# A minibinder against an Acidithiobacillus transglycosylase

The surface we are looking at belongs to a transglycosylase SLT domain-containing protein from Acidithiobacillus. On one side, a helix presents a run of small residues followed by two aromatic rings and an arginine. Beside it lies a patch of helix, loop and strand, where hydrophobic side chains mix with charges and exposed backbone.

Here is the target: MHYQTEPPSAYIKCAPKANRKTLYGIAETETGGIGDPLQLVDTSTLRVYRPANPGKALAIIHRLEKRGHNVAIGAFGLKSSNFPGWHIRSINALNTCFAANFAAGLLKKNEGWAWGQGYRGAQARNLALAAYTTGQLSLSNGGGAYVSTVDYFSQRYIGSKS

And here is the starting minibinder, 87 residues long: SIDDELDELERSPGVDRALVREARAIYREERRRGEPPDRTMFVIMHIAHLARIRRSGGSDEDKEQAVRGIKRFFRRQLAILAARAEA

Co-folded model of the target and the binder:
């Protein structure tokens, strides 16, 4: 039995309206279009897990962390190696509303970082999004590809009015 | 169309034609299964990003590092999309 919750279009409503199209694209990118809030990606091996419930998700996370692996947790791909510095726990990353708001906050923080480096407008936004996944204000090293993928999935977002 | 994009990529300088052939194979499989062409589009985007790096003015070392990062992201995305097909 597979744990099934609200789709990304529903749970991103917990986050600021201005961020929802991008957050939708992130959730689709990180989950391959499914939006499963229990999805785990072992970034060391690239193995994908979709455990049946939150308890099983936490058990897998614990096991992988004991092996020294960094795990991208949930629909927003929050990486477990960052949790001590962010003062959050794995159970928070599995909570859709918490994760959506946390992701929005990370994007805002990254955009501020880009502004501090002199970037503006679309460039600052793209760097902020690249840094979301790479930790670097750079479109190289996979960041630009991530931005393109998020934009590809964002085209499916229906919640914004034209 | 996707076929038009693949044809254009195949003619473009700096493009890895083996990856174009891989994208065509993935596209045929996605069409056969009635799936959206998400994996094909990721390979197309991957090819385009690699070509952009190869054309840039950076050092060989910088280009190699950028290529490694794109390949790592690409493999992660394909793994995620493959796991979707199993659901």
């Amino acid at each position: 039995m597979h744990y099934q919750t609200e789709p990304p279009s529903a749970y991103i409503k917990c986050a600021p309206k201005a961020n929802r199209k991008t957050l939708y694209g992130i959730a689709e990118t990180e989950t391959g279009g499914i939006g499963d809030p229990l999805q785990l990606v072992d970034t060391s091996t690239l193995r994908v897990y979709r455990p049946a419930n939150p308890g099983k998700a936490l058990a897998i996370i614990h096991r992988l962390e004991k092996r020294g692996h960094n795990v991208a947790i949930g629909a927003f791909g929050l990486k477990s190696s960052n949790f001590p510095g962010w003062h959050i726990r794995s159970i928070n990353a599995l909570n859709t509303c918490f994760a959506a708001n946390f992701a929005a906050g990370l994007l805002k923080k990254n955009e501020g970082w880009a502004w501090g480096q002199g970037y503006r407008g679309a460039q600052a936004r793209n760097l902020a999004l690249a840094a979301y996944t790479t930790g670097q204000l750079s479109l190289s090293n996979g960041g630009g590809a991530y931005v393109s993928t998020v934009d590809y999935f964002s085209q499916r977002y229906i919640g914004s009015k034209s | 169309s996707i076929d038009d994009e693949l044809d254009e990529l195949e003619r473009s300088p700096g493009v890895d034609r083996a990856l174009v052939r891989e994208a065509r194979a993935i596209y045929r499989e996605e069409r056969r299964r009635g799936e959206p062409p998400d994996r094909t589009m990721f390979v197309i985007m991957h090819i385009a990003h690699l070509a952009r790096i190869r054309r840039s003015g950076g050092s060989d070392e910088d280009k190699e590092q950028a290529v490694r990062g794109i390949k790592r992201f690409f493999r992660r995305q394909l793994a995620i999309l493959a796991a979707r097909a199993e659901a």

The binder's third helix lay along that target helix, while its fourth reached across to the neighboring patch. All the complexes here were modeled, and every binding outcome is a prediction rather than a measurement. Each variant was built on the template, meaning the best design so far, and its changes were carried forward only if it did better.

## The helix face and its rim

In the event of Met41Asp/Phe73Leu, affinity was predicted to fall sharply. The binder's Met41 had rested against target Tyr152, and its Phe73 against Ala145, Tyr146 and Thr149. The variant could not be placed reliably on the target. A charge at one hydrophobic contact and a smaller side chain at another could each have been costly.

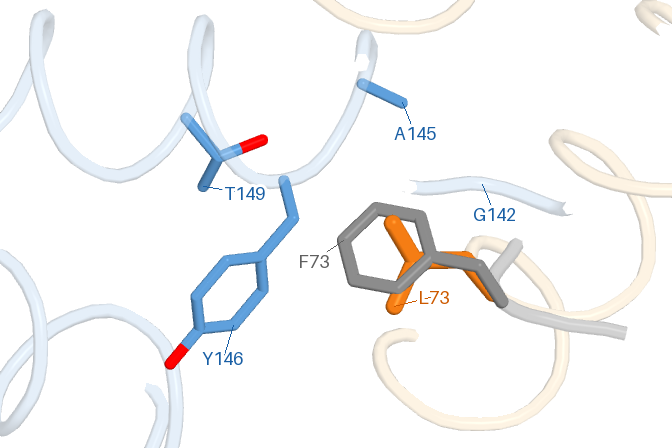
Phe73Leu beside target Ala145, Tyr146 and Thr149, with the old side chain gray, the new one orange and target residues blue. The close-ups each come from a single predicted structure, whose polar contacts are dashed; only those that persist from model to model count as bonds in the text.

The Phe42Tyr/Arg75Glu/Arg84His variant was expected to bind far more weakly than the template. Binder residue 42 traded target Thr149 for Gly32, while residue 75 stayed marginal. His84 gave up a hydrogen bond to the target's Gly32 backbone and made others to Gln39 and Arg50. Meanwhile, binder Asp38 and Met45 lost contacts along the target helix, suggesting that the new bonds came with a poorer overall fit.

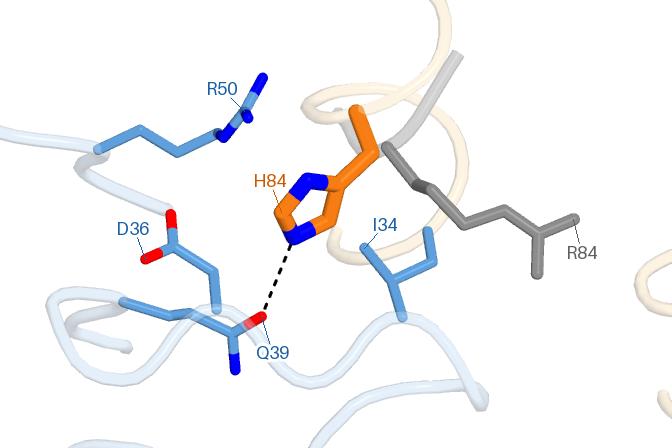
Arg84His near target Ile34, Gln39 and Arg50, with the old binder laid onto the new pose.

Under Ala79Ser/Leu81Ile, predicted binding was much worse. On the binder's fourth helix, Ser79 gained packing and a backbone hydrogen bond at target Leu46, but Ile81 lost leucine's contact with target Gly32. The third helix also shed contacts with target Tyr152, Ser148 and Gly144, which may have outweighed the local gain.

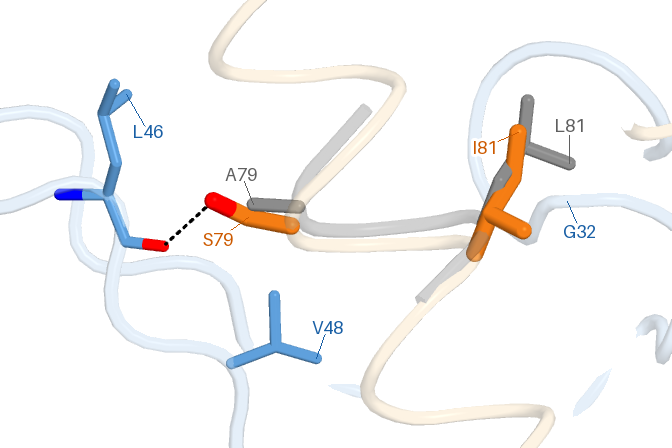
Ala79Ser/Leu81Ile with target Gly32, Leu46 and Val48.

## Along the binder's fourth helix

With Gly69Pro/Arg72Gln, affinity was predicted to increase, and this became the template. The binder's Gly69 had only grazed a target loop, whereas proline settled against Asn141 there. Gln72 lacked arginine's hydrogen bond to the target's Thr43 backbone in this model, but binder Phe74 now reached Ala145. The added packing may explain the gain, though neither change was tried alone.

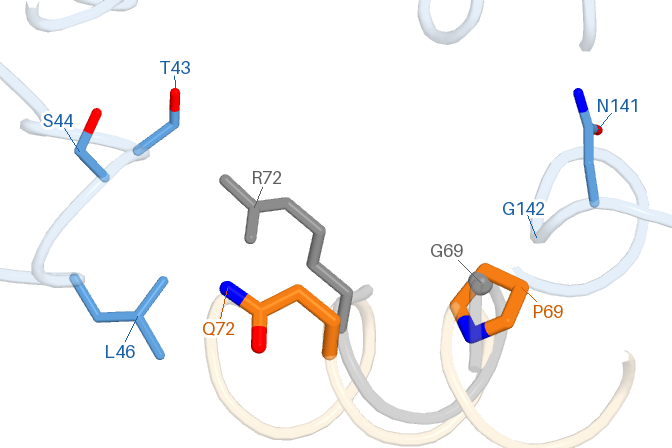
Gly69Pro/Arg72Gln with target Thr43, Leu46, Asn141 and Gly142.

The Glu35Arg/Phe73His variant was expected to show far weaker binding than the template. Residue 35, in a binder loop, had no lasting target contact in either form. His73 still lay against target Ala145 and Tyr146 and now hydrogen-bonded to Thr149. However, binder Asp38 lost its hydrogen bond to Tyr152 and its salt bridge to Arg156, and binder His49 left Gly144. Perhaps reversing a charge near Asp38 disturbed that end of the interface.

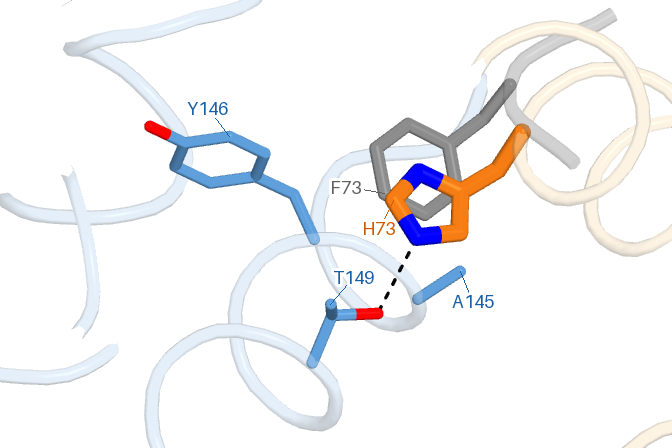
Phe73His with target Ala145, Tyr146 and Thr149.

Under Pro69Glu/Ile80Pro, modeled binding was far worse, and no trustworthy arrangement emerged. The binder's Pro69 had touched target Asn141, and its Ile80 had nestled among Glu30, Thr31 and Val41. Proline lacks the backbone hydrogen that a helix relies on, so at position 80 it may have distorted the helix as well as the packing.

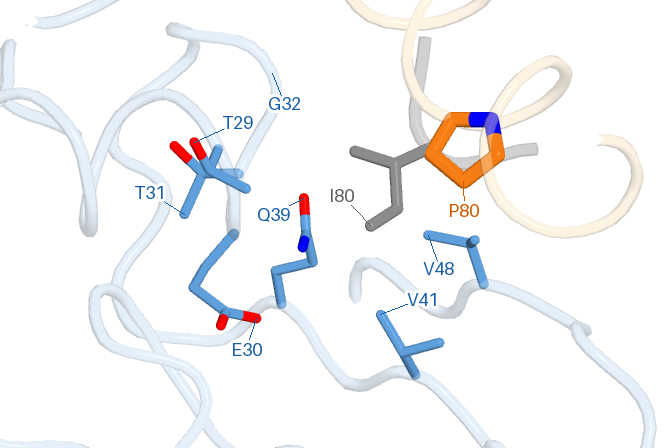
Ile80Pro near target Glu30, Thr31 and Val41, with the variant laid onto the earlier design's pose.

In the event of Phe73His/Phe74Tyr, affinity was predicted to rise, and both changes entered the template. The binder's His73 retained ring packing against target Ala145 and Tyr146 while hydrogen-bonding to Thr149 and the Ala145 backbone. Its neighbor Tyr74 leaned on Ala145 as phenylalanine had. A polar ring plausibly suited this partly polar site. Notice that the same histidine had fared badly beside Glu35Arg, so its companion change mattered.

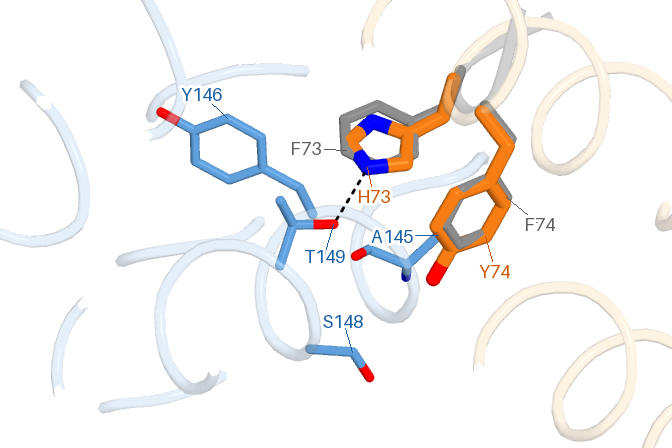
Phe73His/Phe74Tyr with target Ala145, Tyr146, Ser148 and Thr149.

The Gln65Thr/Pro69Gly variant was expected to bind about on par with the template, which was kept. Binder residue 65 went from no stable contact to brushing target Asn141, while glycine only skimmed the loop that proline had pressed against. The proline contact therefore looked dispensable, at least in this setting.

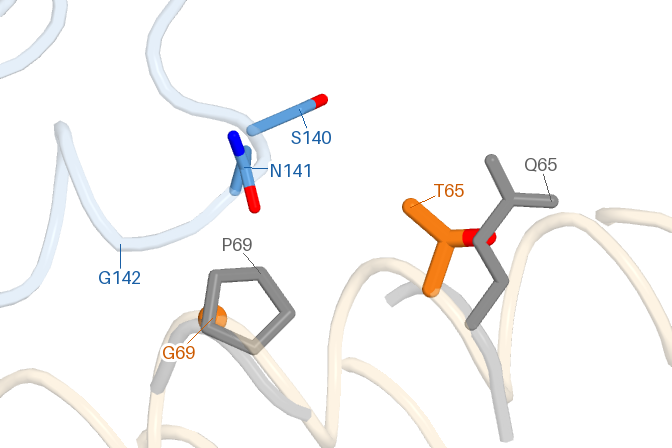
Gln65Thr/Pro69Gly with target Ser140, Asn141 and Gly142.

## The target's small residues and the adjoining strands

Under Tyr74His/Gln77Gly, predicted binding was much worse. The binder's Tyr74 had covered target Ala145, and its Gln77 had met Thr149. Without a dependable complex, the new contacts were unknown. Glycine removed a side chain and probably loosened the helix, although the smaller ring at 74 may have contributed.

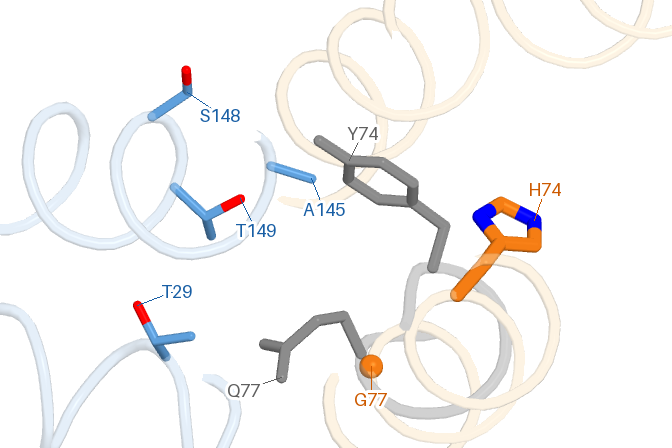
Tyr74His/Gln77Gly with target Thr29, Ala145, Ser148 and Thr149.

With His49Leu/Gln77Ile/Ile80Glu, affinity was predicted to drop steeply, and the binder's position became uncertain. Its His49 had lain over target Gly144 and Ala145 and hydrogen-bonded to Ser148, a bond that leucine's side chain cannot make. Isoleucine put a branched side chain where Gln77 had met target Thr149. Glu80 brought a negative charge to a position that had faced target Glu30, a likely source of repulsion.

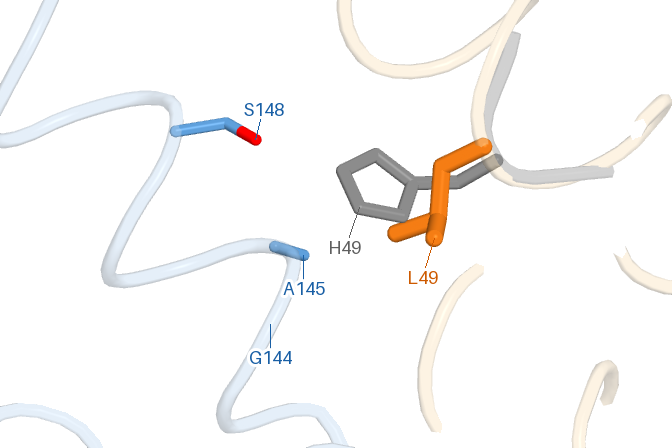
His49Leu near target Gly144, Ala145 and Ser148, with the variant superimposed on the earlier design's pose.

The Arg75Ala/Arg76Met/Ala83Gly variant was expected to bind much more weakly than the template. Binder residue 75 remained peripheral. Met76 preserved packing against target Leu46 but forfeited arginine's salt bridge to Glu30. Gly83 lost alanine's contact with target Val48 and its backbone hydrogen bond to Arg50. Binder Gln72 also let go of the Thr43 backbone, to which it had bonded in the template. Hydrophobic contact apparently could not make up for these combined losses.

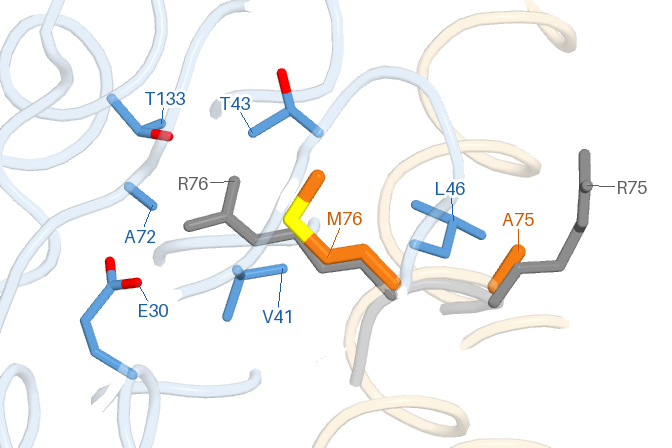
Arg75Ala/Arg76Met with target Glu30, Val41, Thr43 and Leu46.

## The aromatic end and the patch beside it

Under Asp38Ser/Arg75Tyr, computed binding was far worse, with no credible placement. The binder's Asp38 had hydrogen-bonded to target Tyr152 and paired with Arg156, whereas its Arg75 had scarcely reached Leu46. Neutral serine cannot form that salt bridge, which made it the likelier cause, though the tyrosine could not be ruled out.

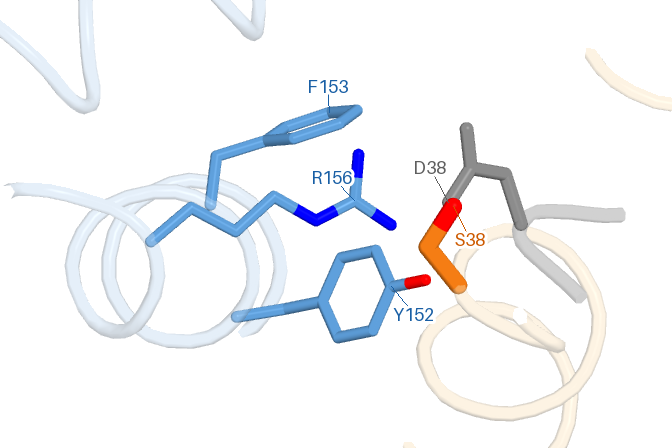
Asp38Ser near target Tyr152, Phe153 and Arg156, with the variant laid onto the earlier design's pose.

In the event of Leu81Ser/Arg84Leu, affinity was predicted to decrease greatly, and the complex was left unresolved. The binder's Leu81 had made only glancing contact, but its Arg84 had stretched along target Gly32 and Ile34 and hydrogen-bonded to the Gly32 backbone. Removing that arginine eliminated a positive charge near target Arg156, yet any relief seemed too small to offset what the pair lost.

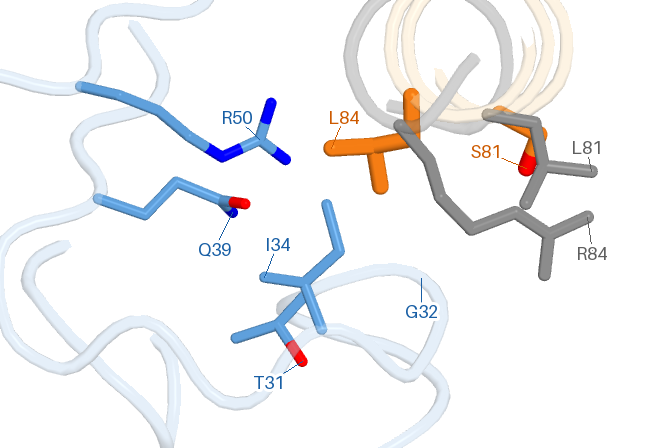
Leu81Ser/Arg84Leu near target Gly32 and Ile34, with the variant superimposed on the earlier design's pose.

The Phe42His/Pro69Met/Gln77Ser variant was expected to show far weaker binding than the template. The binder's Phe42 had sat against target Thr149, Tyr152 and Phe153, its Pro69 against Asn141, and its Gln77 against Thr149. The model was too uncertain to show what replaced these contacts. A more polar ring beside the aromatics and a shorter reach at 77 were both plausible liabilities.

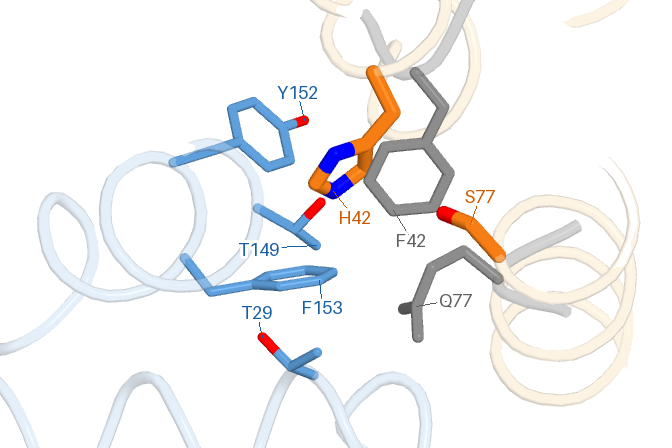
Phe42His/Gln77Ser near target Thr149, Tyr152 and Phe153, with the variant laid onto the earlier design's pose.

Under Glu5Leu/Phe42Leu/Pro69Gly, predicted binding was better, and all three changes joined the template. Residue 5, on the binder's first helix, made no sustained target contact before or after. Leu42 gave up phenylalanine's packing and merely brushed target Thr149, while Gly69 eased off target Asn141. These contacts did not explain the improvement.

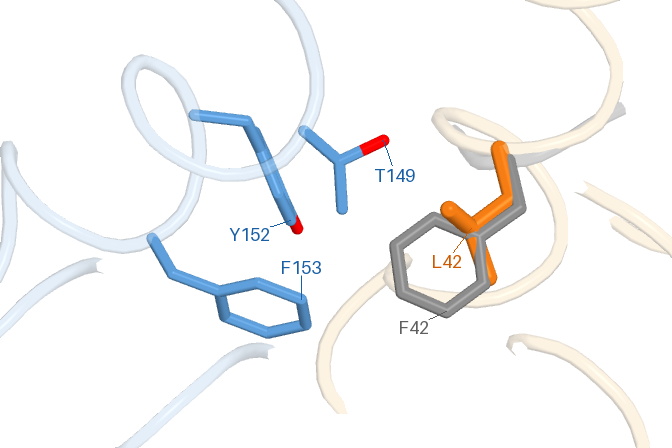
Phe42Leu with target Thr149, Tyr152 and Phe153.

With His49Val/Arg76Glu/Ile80Arg, affinity was predicted to fall a long way, and no convincing complex formed. On the binder, valine could not supply His49's hydrogen bond to target Ser148. Glu76 reversed the charge that had paired with target Glu30, and Arg80 put a long, charged side chain where isoleucine had fitted against target Glu30, Thr31 and Val41. Any of these could have hurt.

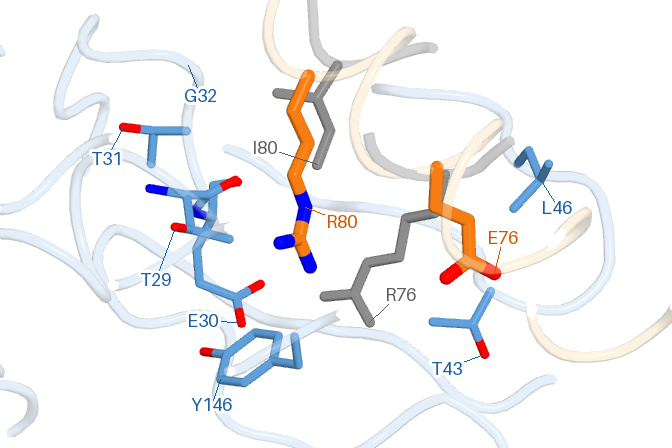
Arg76Glu/Ile80Arg near target Glu30, Thr31 and Leu46, with the variant superimposed on the earlier design's pose.

## The whole interface

The best design overall was the Glu5Leu/Phe42Leu/Pro69Gly variant: SIDDLLDELERSPGVDRALVREARAIYREERRRGEPPDRTMLVIMHIAHLARIRRSGGSDEDKEQAVRGIKQHYRRQLAILAARAEA

With position 69 back to glycine, it differed from the start by Glu5Leu/Phe42Leu/Arg72Gln/Phe73His/Phe74Tyr. Its interface was modeled with confidence, and its predicted binding was far better than that of the starting design.

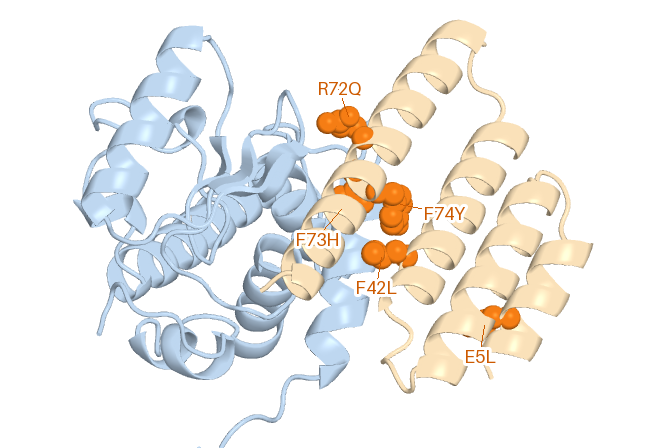
The whole final complex, with the target pale blue, the binder pale orange and side chains that differ from the start as orange spheres.

So what did this target want? From the binder's third helix, the predictions favored an acid at 38 for target Tyr152 and Arg156, methionines at 41 and 45 against the helix face, and a hydrogen-bonding ring at 49 for target Ser148. Position 42 accepted phenylalanine or leucine, while more polar rings appeared only in poorer variants.

From the fourth helix, they favored glutamine at 72 for the target's Thr43 backbone, histidine at 73 and an aromatic ring at 74 around target Ala145, and glutamine at 77 against Thr149. The neighboring patch was best served by arginine at 76 for target Glu30, a hydrophobic isoleucine at 80, alanine at 83 against target Val48, and arginine at 84 for the target's Gly32 backbone.

Because the changes came in groups, these preferences remained inferences. Still, the predictions argued against putting charges at hydrophobic contacts, removing either salt bridge, introducing glycine or proline between binder positions 77 and 83, and gaining hydrogen bonds at the rim at the expense of contact along the target helix.